# Side-chain edits in a minibinder against UPF0235 protein C0V76_06390

The target is the bacterial UPF0235 protein C0V76_06390.

Target sequence: MADLPVAVRRQPDGAFTLSLHVQPGAKRTAFAGLHGEALKVRLAAPPVEGKANACLQTFFAEALGLPKRAVTLLSGETSRQKVLRIEGADESALLRLLSEN

Starting binder sequence: MDYERVGRVLEENLEWFLKNFPKYFKDFLEDMERKGIKDPREFRRHLESFLEDMFQGFLDDLIEDIEQ

Folding the sequences together gives this model.
Amino acid sequence: MADLPVAVRRQPDGAFTLSLHVQPGAKRTAFAGLHGEALKVRLAAPPVEGKANACLQTFFAEALGLPKRAVTLLSGETSRQKVLRIEGADESALLRLLSEN
Amino acid sequence: MDYERVGRVLEENLEWFLKNFPKYFKDFLEDMERKGIKDPREFRRHLESFLEDMFQGFLDDLIEDIEQ
Repeated sequence: MADLPVAVRRQPDGAFTLSLHVQPGAKRTAFAGLHGEALKVRLAAPPVEGKANACLQTFFAEALGLPKRAVTLLSGETSRQKVLRIEGADESALLRLLSEN
Repeated sequence: MDYERVGRVLEENLEWFLKNFPKYFKDFLEDMERKGIKDPREFRRHLESFLEDMFQGFLDDLIEDIEQ
């Protein structure tokens, strides 16, 4: 079993949480290394609260083959520092997504 | 650094930014209206934050393109 990055935490119910630093206003949505202990994500979305959060949700749901409701924002509605909860993801698939970008 | 190449990369990134900025700004204004922002000084604070994010995104894209 591969070690989880510090930004990723396994939850008791089998879900994962991801600590993210989000930078909207980008041309493409992509991972951009670390920002502190958080995973930096550039978003192809305007820096407008609802638009950025929706883009983030869609990106992870599509990349992991999950329904949008399986990806929820736990904190950071109005902050660049966000925590996502992801239900139903395969751990290996999640780790591959994070390492391939 | 090869500054002729940097100049071309900058032009491409600026072209994208100028093409897309009006769309993003429209979304920002609609958000301000939804939130009921009426005070110009409060609007200014939101605008500063919006512009900072747009410029930081532009810079991140530019630097990544230069590094490639």

All structures and binding effects described here are computed estimates that only experiment could confirm.

## 1. Asp60Trp and Asp61Gln

The predicted effect of Asp60Trp with Asp61Gln is a decrease in binding relative to the starting design, which remains the current lead. On the binder's second helix, Asp60 and Asp61 form salt bridges with target Lys40 and Arg42, respectively. Their neutral replacements only pack, Trp60 against target Gln23 and Arg42, and Gln61 against Lys27. Target Lys27 also loses its bonds to binder Asn13 and Asp65. Removing acids from this basic surface probably contributes to the decline.

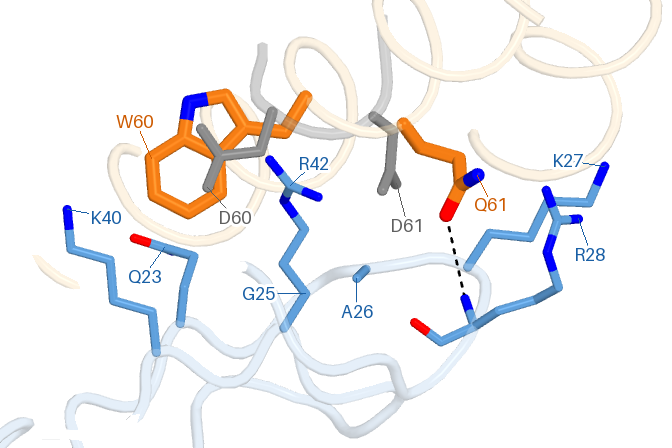
Asp60Trp and Asp61Gln near target Lys27, Lys40 and Arg42, with old side chains in gray, new ones in orange and target residues in blue. Only one of the repeated predictions is pictured each time, with dashes for its possible hydrogen bonds; the text goes by what most predictions agree on, which may be fewer bonds.

## 2. Asp27Trp and Asp61Trp

It would seem that Asp27Trp with Asp61Trp leaves predicted affinity far lower, and neither is kept. In the current lead, Asp27 on the first helix pairs with target Lys51, while Asp61 pairs with target Arg42 and hydrogen-bonds to the backbone of target Lys27. Tryptophan cannot replace either charge, but this design cannot be placed reliably on the target, so the cause remains uncertain.

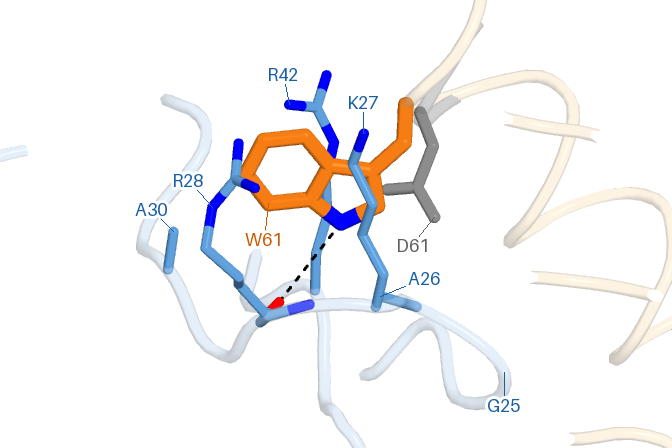
Asp61Trp beside target Ala26, Lys27 and Arg42.

## 3. Tyr24Phe and Gly57Phe

For the Tyr24Phe and Gly57Phe variant, the interface is predicted to bind much worse, and the current lead stands. Binder Tyr24 rests on target Ala45 and Pro46, and Gly57 grazes target Gln23, Pro24 and Gly25. No dependable arrangement emerges for the new complex. A ring at position 57 may crowd the target, although the loss of the tyrosine hydroxyl could also matter.

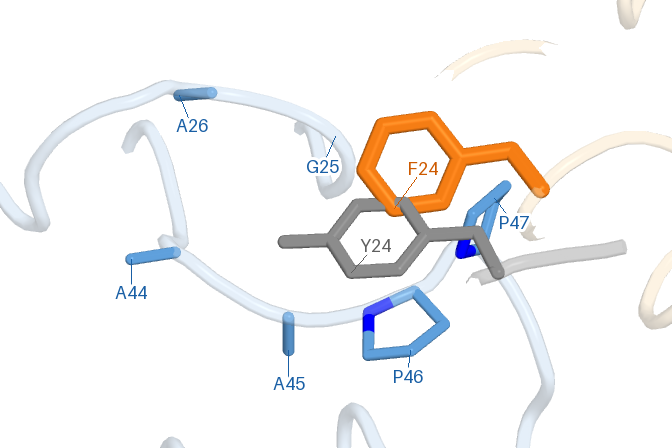
Tyr24Phe beside target Ala44, Ala45 and Pro46.

## 4. Glu64Ile

The computed change in binding for Glu64Ile is essentially none, and the edit is not adopted here. Near the end of the second helix, a salt bridge to target Arg42 gives way to packing against the same residue. Arginine offers a hydrocarbon stem as well as a charge, which may let either kind of partner serve.

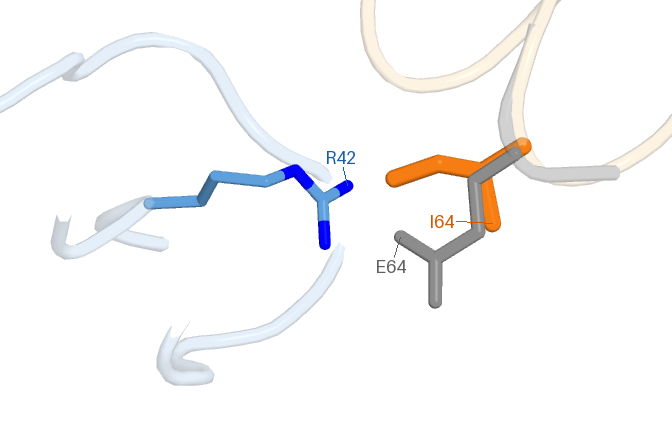
Glu64Ile beside target Arg42.

## 5. Gly57Asn

Gly57Asn appears to leave modelled affinity lower, so glycine stays. Where glycine makes only glancing contact, Asn57 hydrogen-bonds to target Gln23 and to the backbone of Gln23 and Pro24. Binder Asp60 also gains a bond to that glutamine. However, binder Asp53 loses its main-chain bond to target Gln23 and its packing with Pro24, and binder Asp61 leaves target Ala26. The new bonds seem to come at the expense of the neighbors' fit.

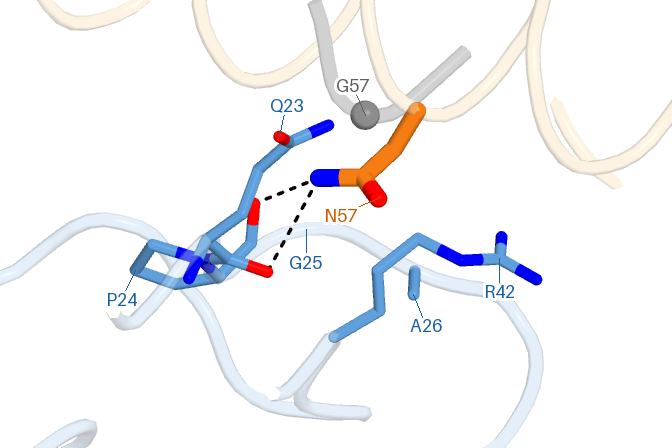
Gly57Asn beside target Gln23, Pro24 and Gly25.

## 6. Tyr24Trp and Leu59Tyr

With Tyr24Trp and Leu59Tyr, the interface is expected to bind better, and this design becomes the current lead. Trp24 keeps tyrosine's contacts with target Ala45 and Pro46 and extends to Gly25 and Ala44. Binder Asp53 gains a further hydrogen bond to target Gln23, which binder Gln56 now also touches. Position 59 has no persistent target contact with either residue. A broad indole covering small loop residues is the more evident explanation, but the edits are not tested separately.

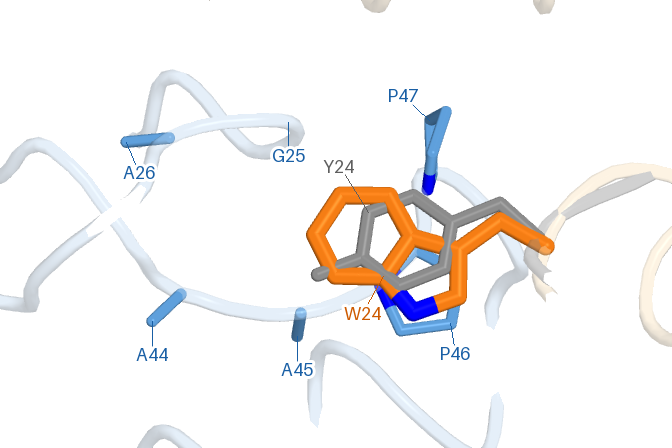
Tyr24Trp beside target Gly25, Ala44, Ala45 and Pro46.

## 7. Phe50Leu and Asp53Glu

The predicted result of Phe50Leu with Asp53Glu is a large decrease in binding, and both are discarded. Leu50 still meets target Pro47, as phenylalanine does. Glu53 retains the salt bridge to target Arg80 but gives up aspartate's hydrogen bonds to Gln23 and packing with Pro24, although binder Asp60 picks up a bond to Gln23. The longer acid may fit poorly, or leucine may cover the proline less effectively.

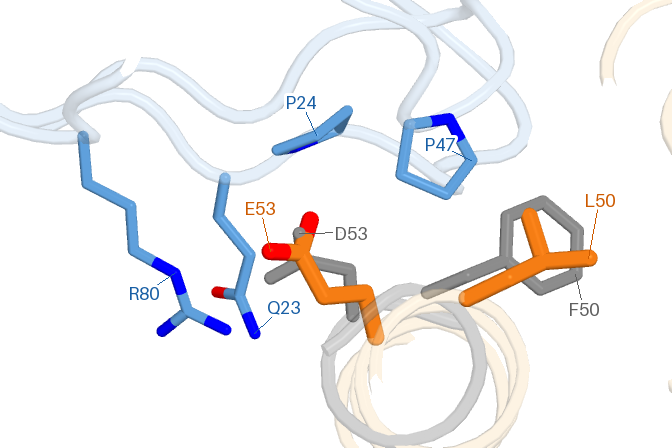
Phe50Leu and Asp53Glu near target Gln23, Pro47 and Arg80.

## 8. Asn13His and Met54Gln

It would seem that Asn13His with Met54Gln lowers predicted affinity, leaving the current lead in place. On the first helix, Asn13 hydrogen-bonds to target Lys27, whereas His13 only brushes it, and the lysine's salt bridge with binder Asp65 disappears too. Gln54 preserves methionine's contact with target Pro47 and adds a bond to the Gly25 backbone. That addition may not repay the loosened hold on the lysine or the more polar surface facing the proline.

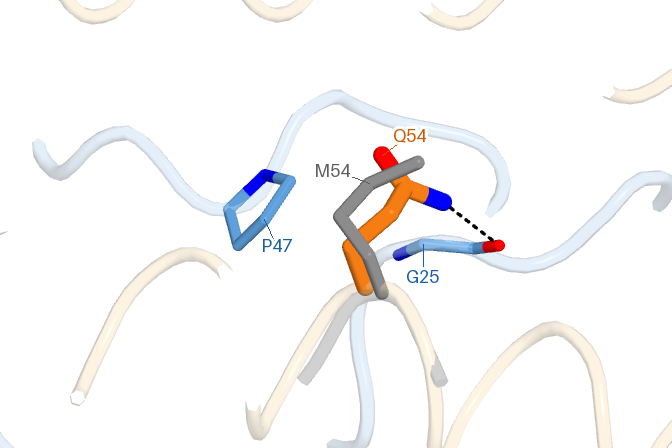
Met54Gln beside target Gly25 and Pro47.

## 9. Asp27Lys and Asp61Glu

For the Asp27Lys and Asp61Glu variant, the modelled interface binds far worse, and it is set aside. Binder position 27, already touching target Lys51, now brings a like charge close to it. Glu61 keeps aspartate's contacts with target Ala26 and Lys27 but misses the salt bridge to Arg42. Binder Trp24 also loses target Ala44, and Asp53 loses a bond to target Gln23. Both repulsion and the missing ion pair plausibly contribute.

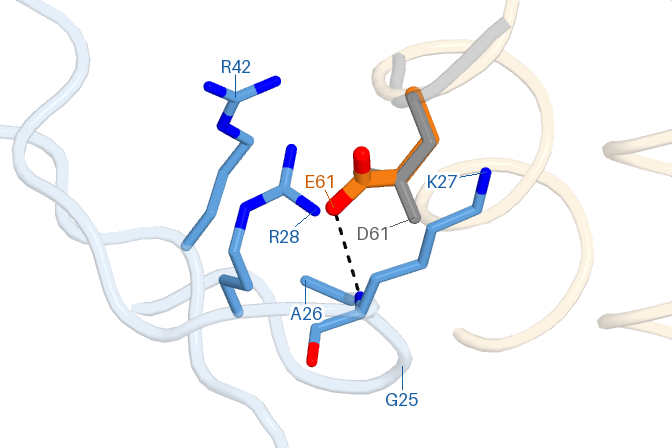
Asp61Glu near target Ala26, Lys27 and Arg42.

## 10. Trp16Tyr and Trp24Leu

The computed effect of Trp16Tyr with Trp24Leu is a steep decrease in binding, so both tryptophans stay. On the first helix, Trp16 covers target Ala26 and Lys27, while Trp24 spans target Gly25 and Ala44 through Pro46. The smaller replacements may supply too little packing surface, but the complex is too uncertain for their contacts to be read.

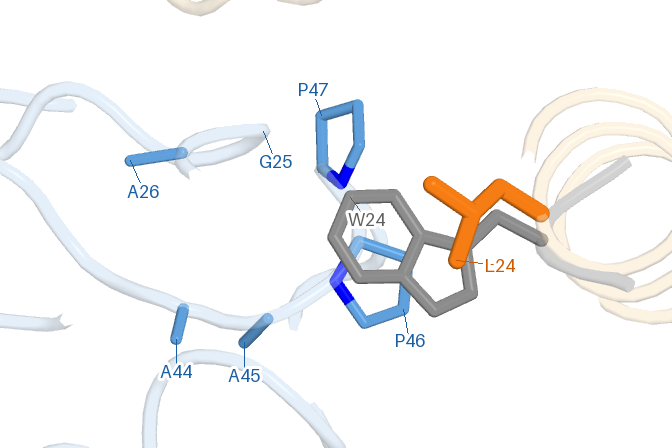
Trp24Leu near target Gly25, Ala44, Ala45 and Pro46.

## 11. Phe28Trp and Asp61Tyr

Phe28Trp with Asp61Tyr appears to leave expected affinity lower, and neither is carried forward. Binder position 28 stays marginal, skimming target Val48 and now Pro47. Tyr61 packs against target Ala26, Lys27, Arg28 and Arg42, and its backbone partner is Arg28 instead of Lys27. The salt bridge to target Arg42 passes to binder Asp60, and binder Met54 loses target Pro47. Wider contact at position 61 apparently does not offset these rearrangements.

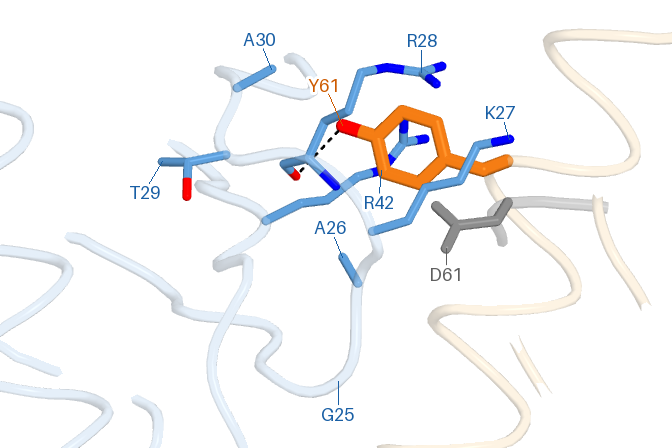
Asp61Tyr beside target Lys27, Arg28 and Arg42.

## 12. Glu52Asp and Asp65Asn

With Glu52Asp and Asp65Asn, the interface is predicted to bind worse, and the current lead is retained. Asp52 forms a salt bridge with target Arg80, which the glutamate scarcely contacts. At the end of the same helix, Asn65 forfeits aspartate's salt bridge to target Lys27 and finds no lasting partner. Binder Asn13 also releases that lysine, whose contacts may be worth more than the new pairing.

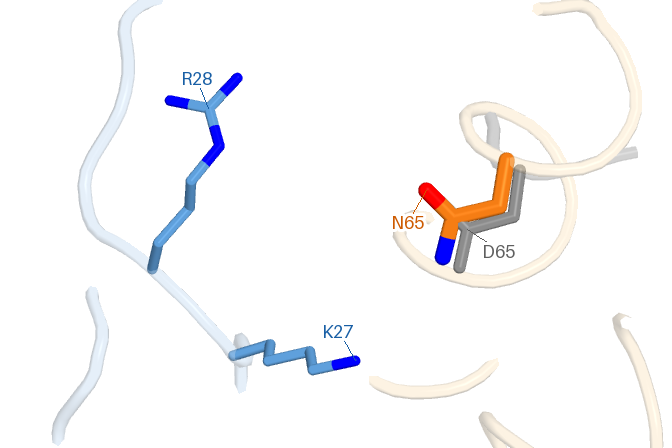
Asp65Asn near target Lys27 and Arg28.

## 13. Trp16Tyr and Asp27Phe

The modelled change in binding for Trp16Tyr with Asp27Phe is a decrease, and both are dropped. Tyr16 still touches target Lys27 but, unlike tryptophan, not Ala26. Phe27 packs against target Pro46 as well as Lys51, while binder Trp24 loses target Ala44. Reduced aromatic coverage and the removal of an acid beside the lysine are both possible causes.

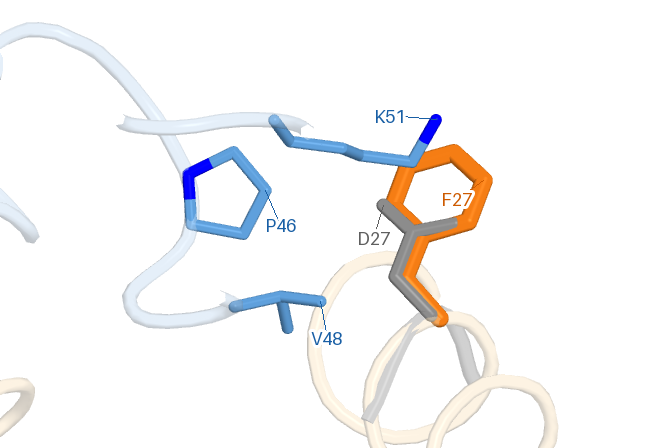
Asp27Phe near target Pro46, Val48 and Lys51.

## 14. Asp60Glu

It would seem that Asp60Glu leaves predicted affinity higher, and this design becomes the current lead. Glu60 retains the salt bridge with target Lys40, and now also packs against target Arg42 and hydrogen-bonds to it through the binder's main chain. Because the edit is made alone, the gain belongs to it. The extra methylene probably lets the acid engage both basic strand residues.

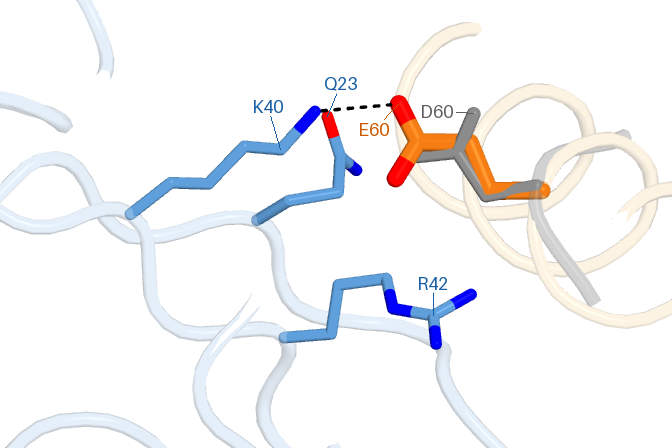
Asp60Glu beside target Gln23, Lys40 and Arg42.

## 15. Gly57Ala and Glu64Ile

For the Gly57Ala and Glu64Ile variant, the interface is computed to bind better, and both edits enter the current lead. Ala57 turns glycine's faint contact into packing with target Gln23 and Gly25, and its main chain bonds to target Arg42. Ile64 stays against that arginine but surrenders the glutamate's salt bridges to it and to target Arg28. Binder Glu60 trades packing on Arg42 for a salt bridge, while binder Asp27 loses its ion pair with target Lys51 and Asp61 leaves target Ala26.

Glu64Ile alone is roughly neutral in design 4, which points to alanine, though that comparison uses an earlier background. A methyl group may fill a narrow gap while also favoring the helix.

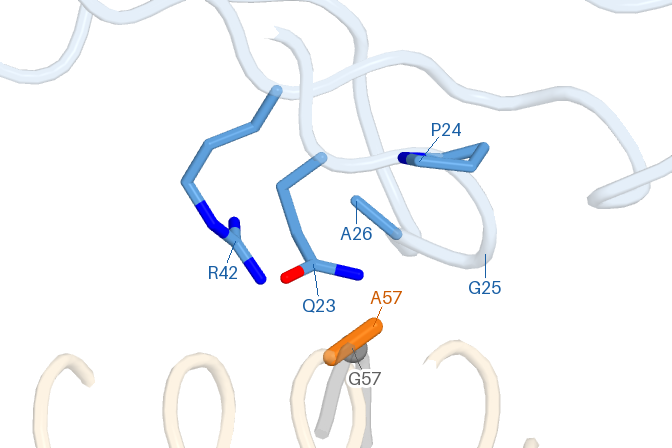
Gly57Ala beside target Gln23, Gly25 and Arg42.

## 16. Asp53Asn and Glu60Arg

The predicted effect of Asp53Asn with Glu60Arg is a decrease in binding, and neither is kept. Asn53 still touches target Pro47, but has a hydrogen bond to Arg80 in place of the salt bridge and loses Gln23 and Pro24. Arg60 abandons the salt bridges to target Lys40 and Arg42 and approaches the like charge of Arg80. Binder Gln56 loses target Gln23, and Ala57 its bond to target Arg42. Weaker charge complementarity is the likely explanation.

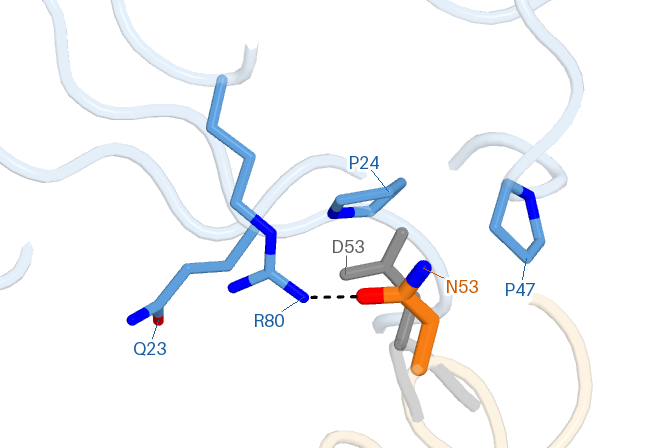
Asp53Asn near target Gln23, Pro47 and Arg80.

## The resulting design and what the target favors

The best overall is design 15, which carries Tyr24Trp, Gly57Ala, Leu59Tyr, Asp60Glu and Glu64Ile. It has a confidently modelled interface and is predicted to bind far better than the starting design.

Final binder sequence: MDYERVGRVLEENLEWFLKNFPKWFKDFLEDMERKGIKDPREFRRHLESFLEDMFQAFYEDLIIDIEQ

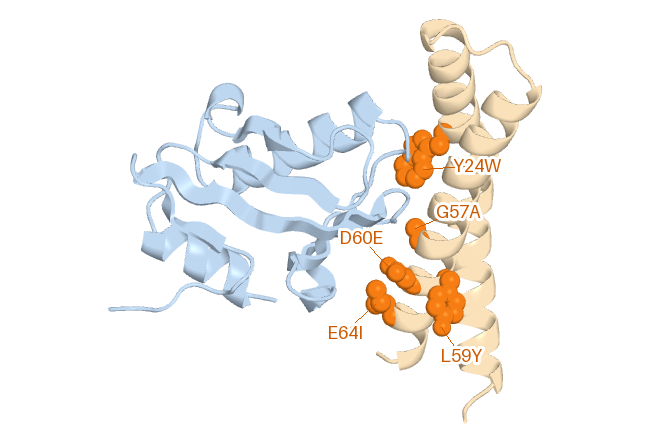
The whole final complex, with the target in pale blue, the binder in pale orange and side chains that differ from the start as orange spheres.

The predictions favor broad nonpolar side chains over the target's loops. Binder Trp16 covers target Ala26 and Lys27, Trp24 covers target Gly25 and Ala44 through Pro46, and binder Phe50 and Met54 meet target Pro47. Position 57 appears to suit something small, with alanine preferred.

Facing the target's basic residues, the predictions favor acids of suitable length: Asp53 for target Arg80, Glu60 for Lys40 and Arg42, Asp61 for Arg42 and the Lys27 backbone, and Asp65 for Lys27, supported by binder Asn13. Position 64 accepts glutamate or isoleucine. On the first helix, Asp27 lies against target Lys51, and Lys35 pairs with target Glu49.

Most of these preferences are inferred from paired edits. With that caution, the predictions argue against positive charge at binder positions 27 and 60, shrinking the tryptophans, going beyond alanine in size at 57, and adding contacts at the cost of the network around target Gln23, Lys27 and Arg42.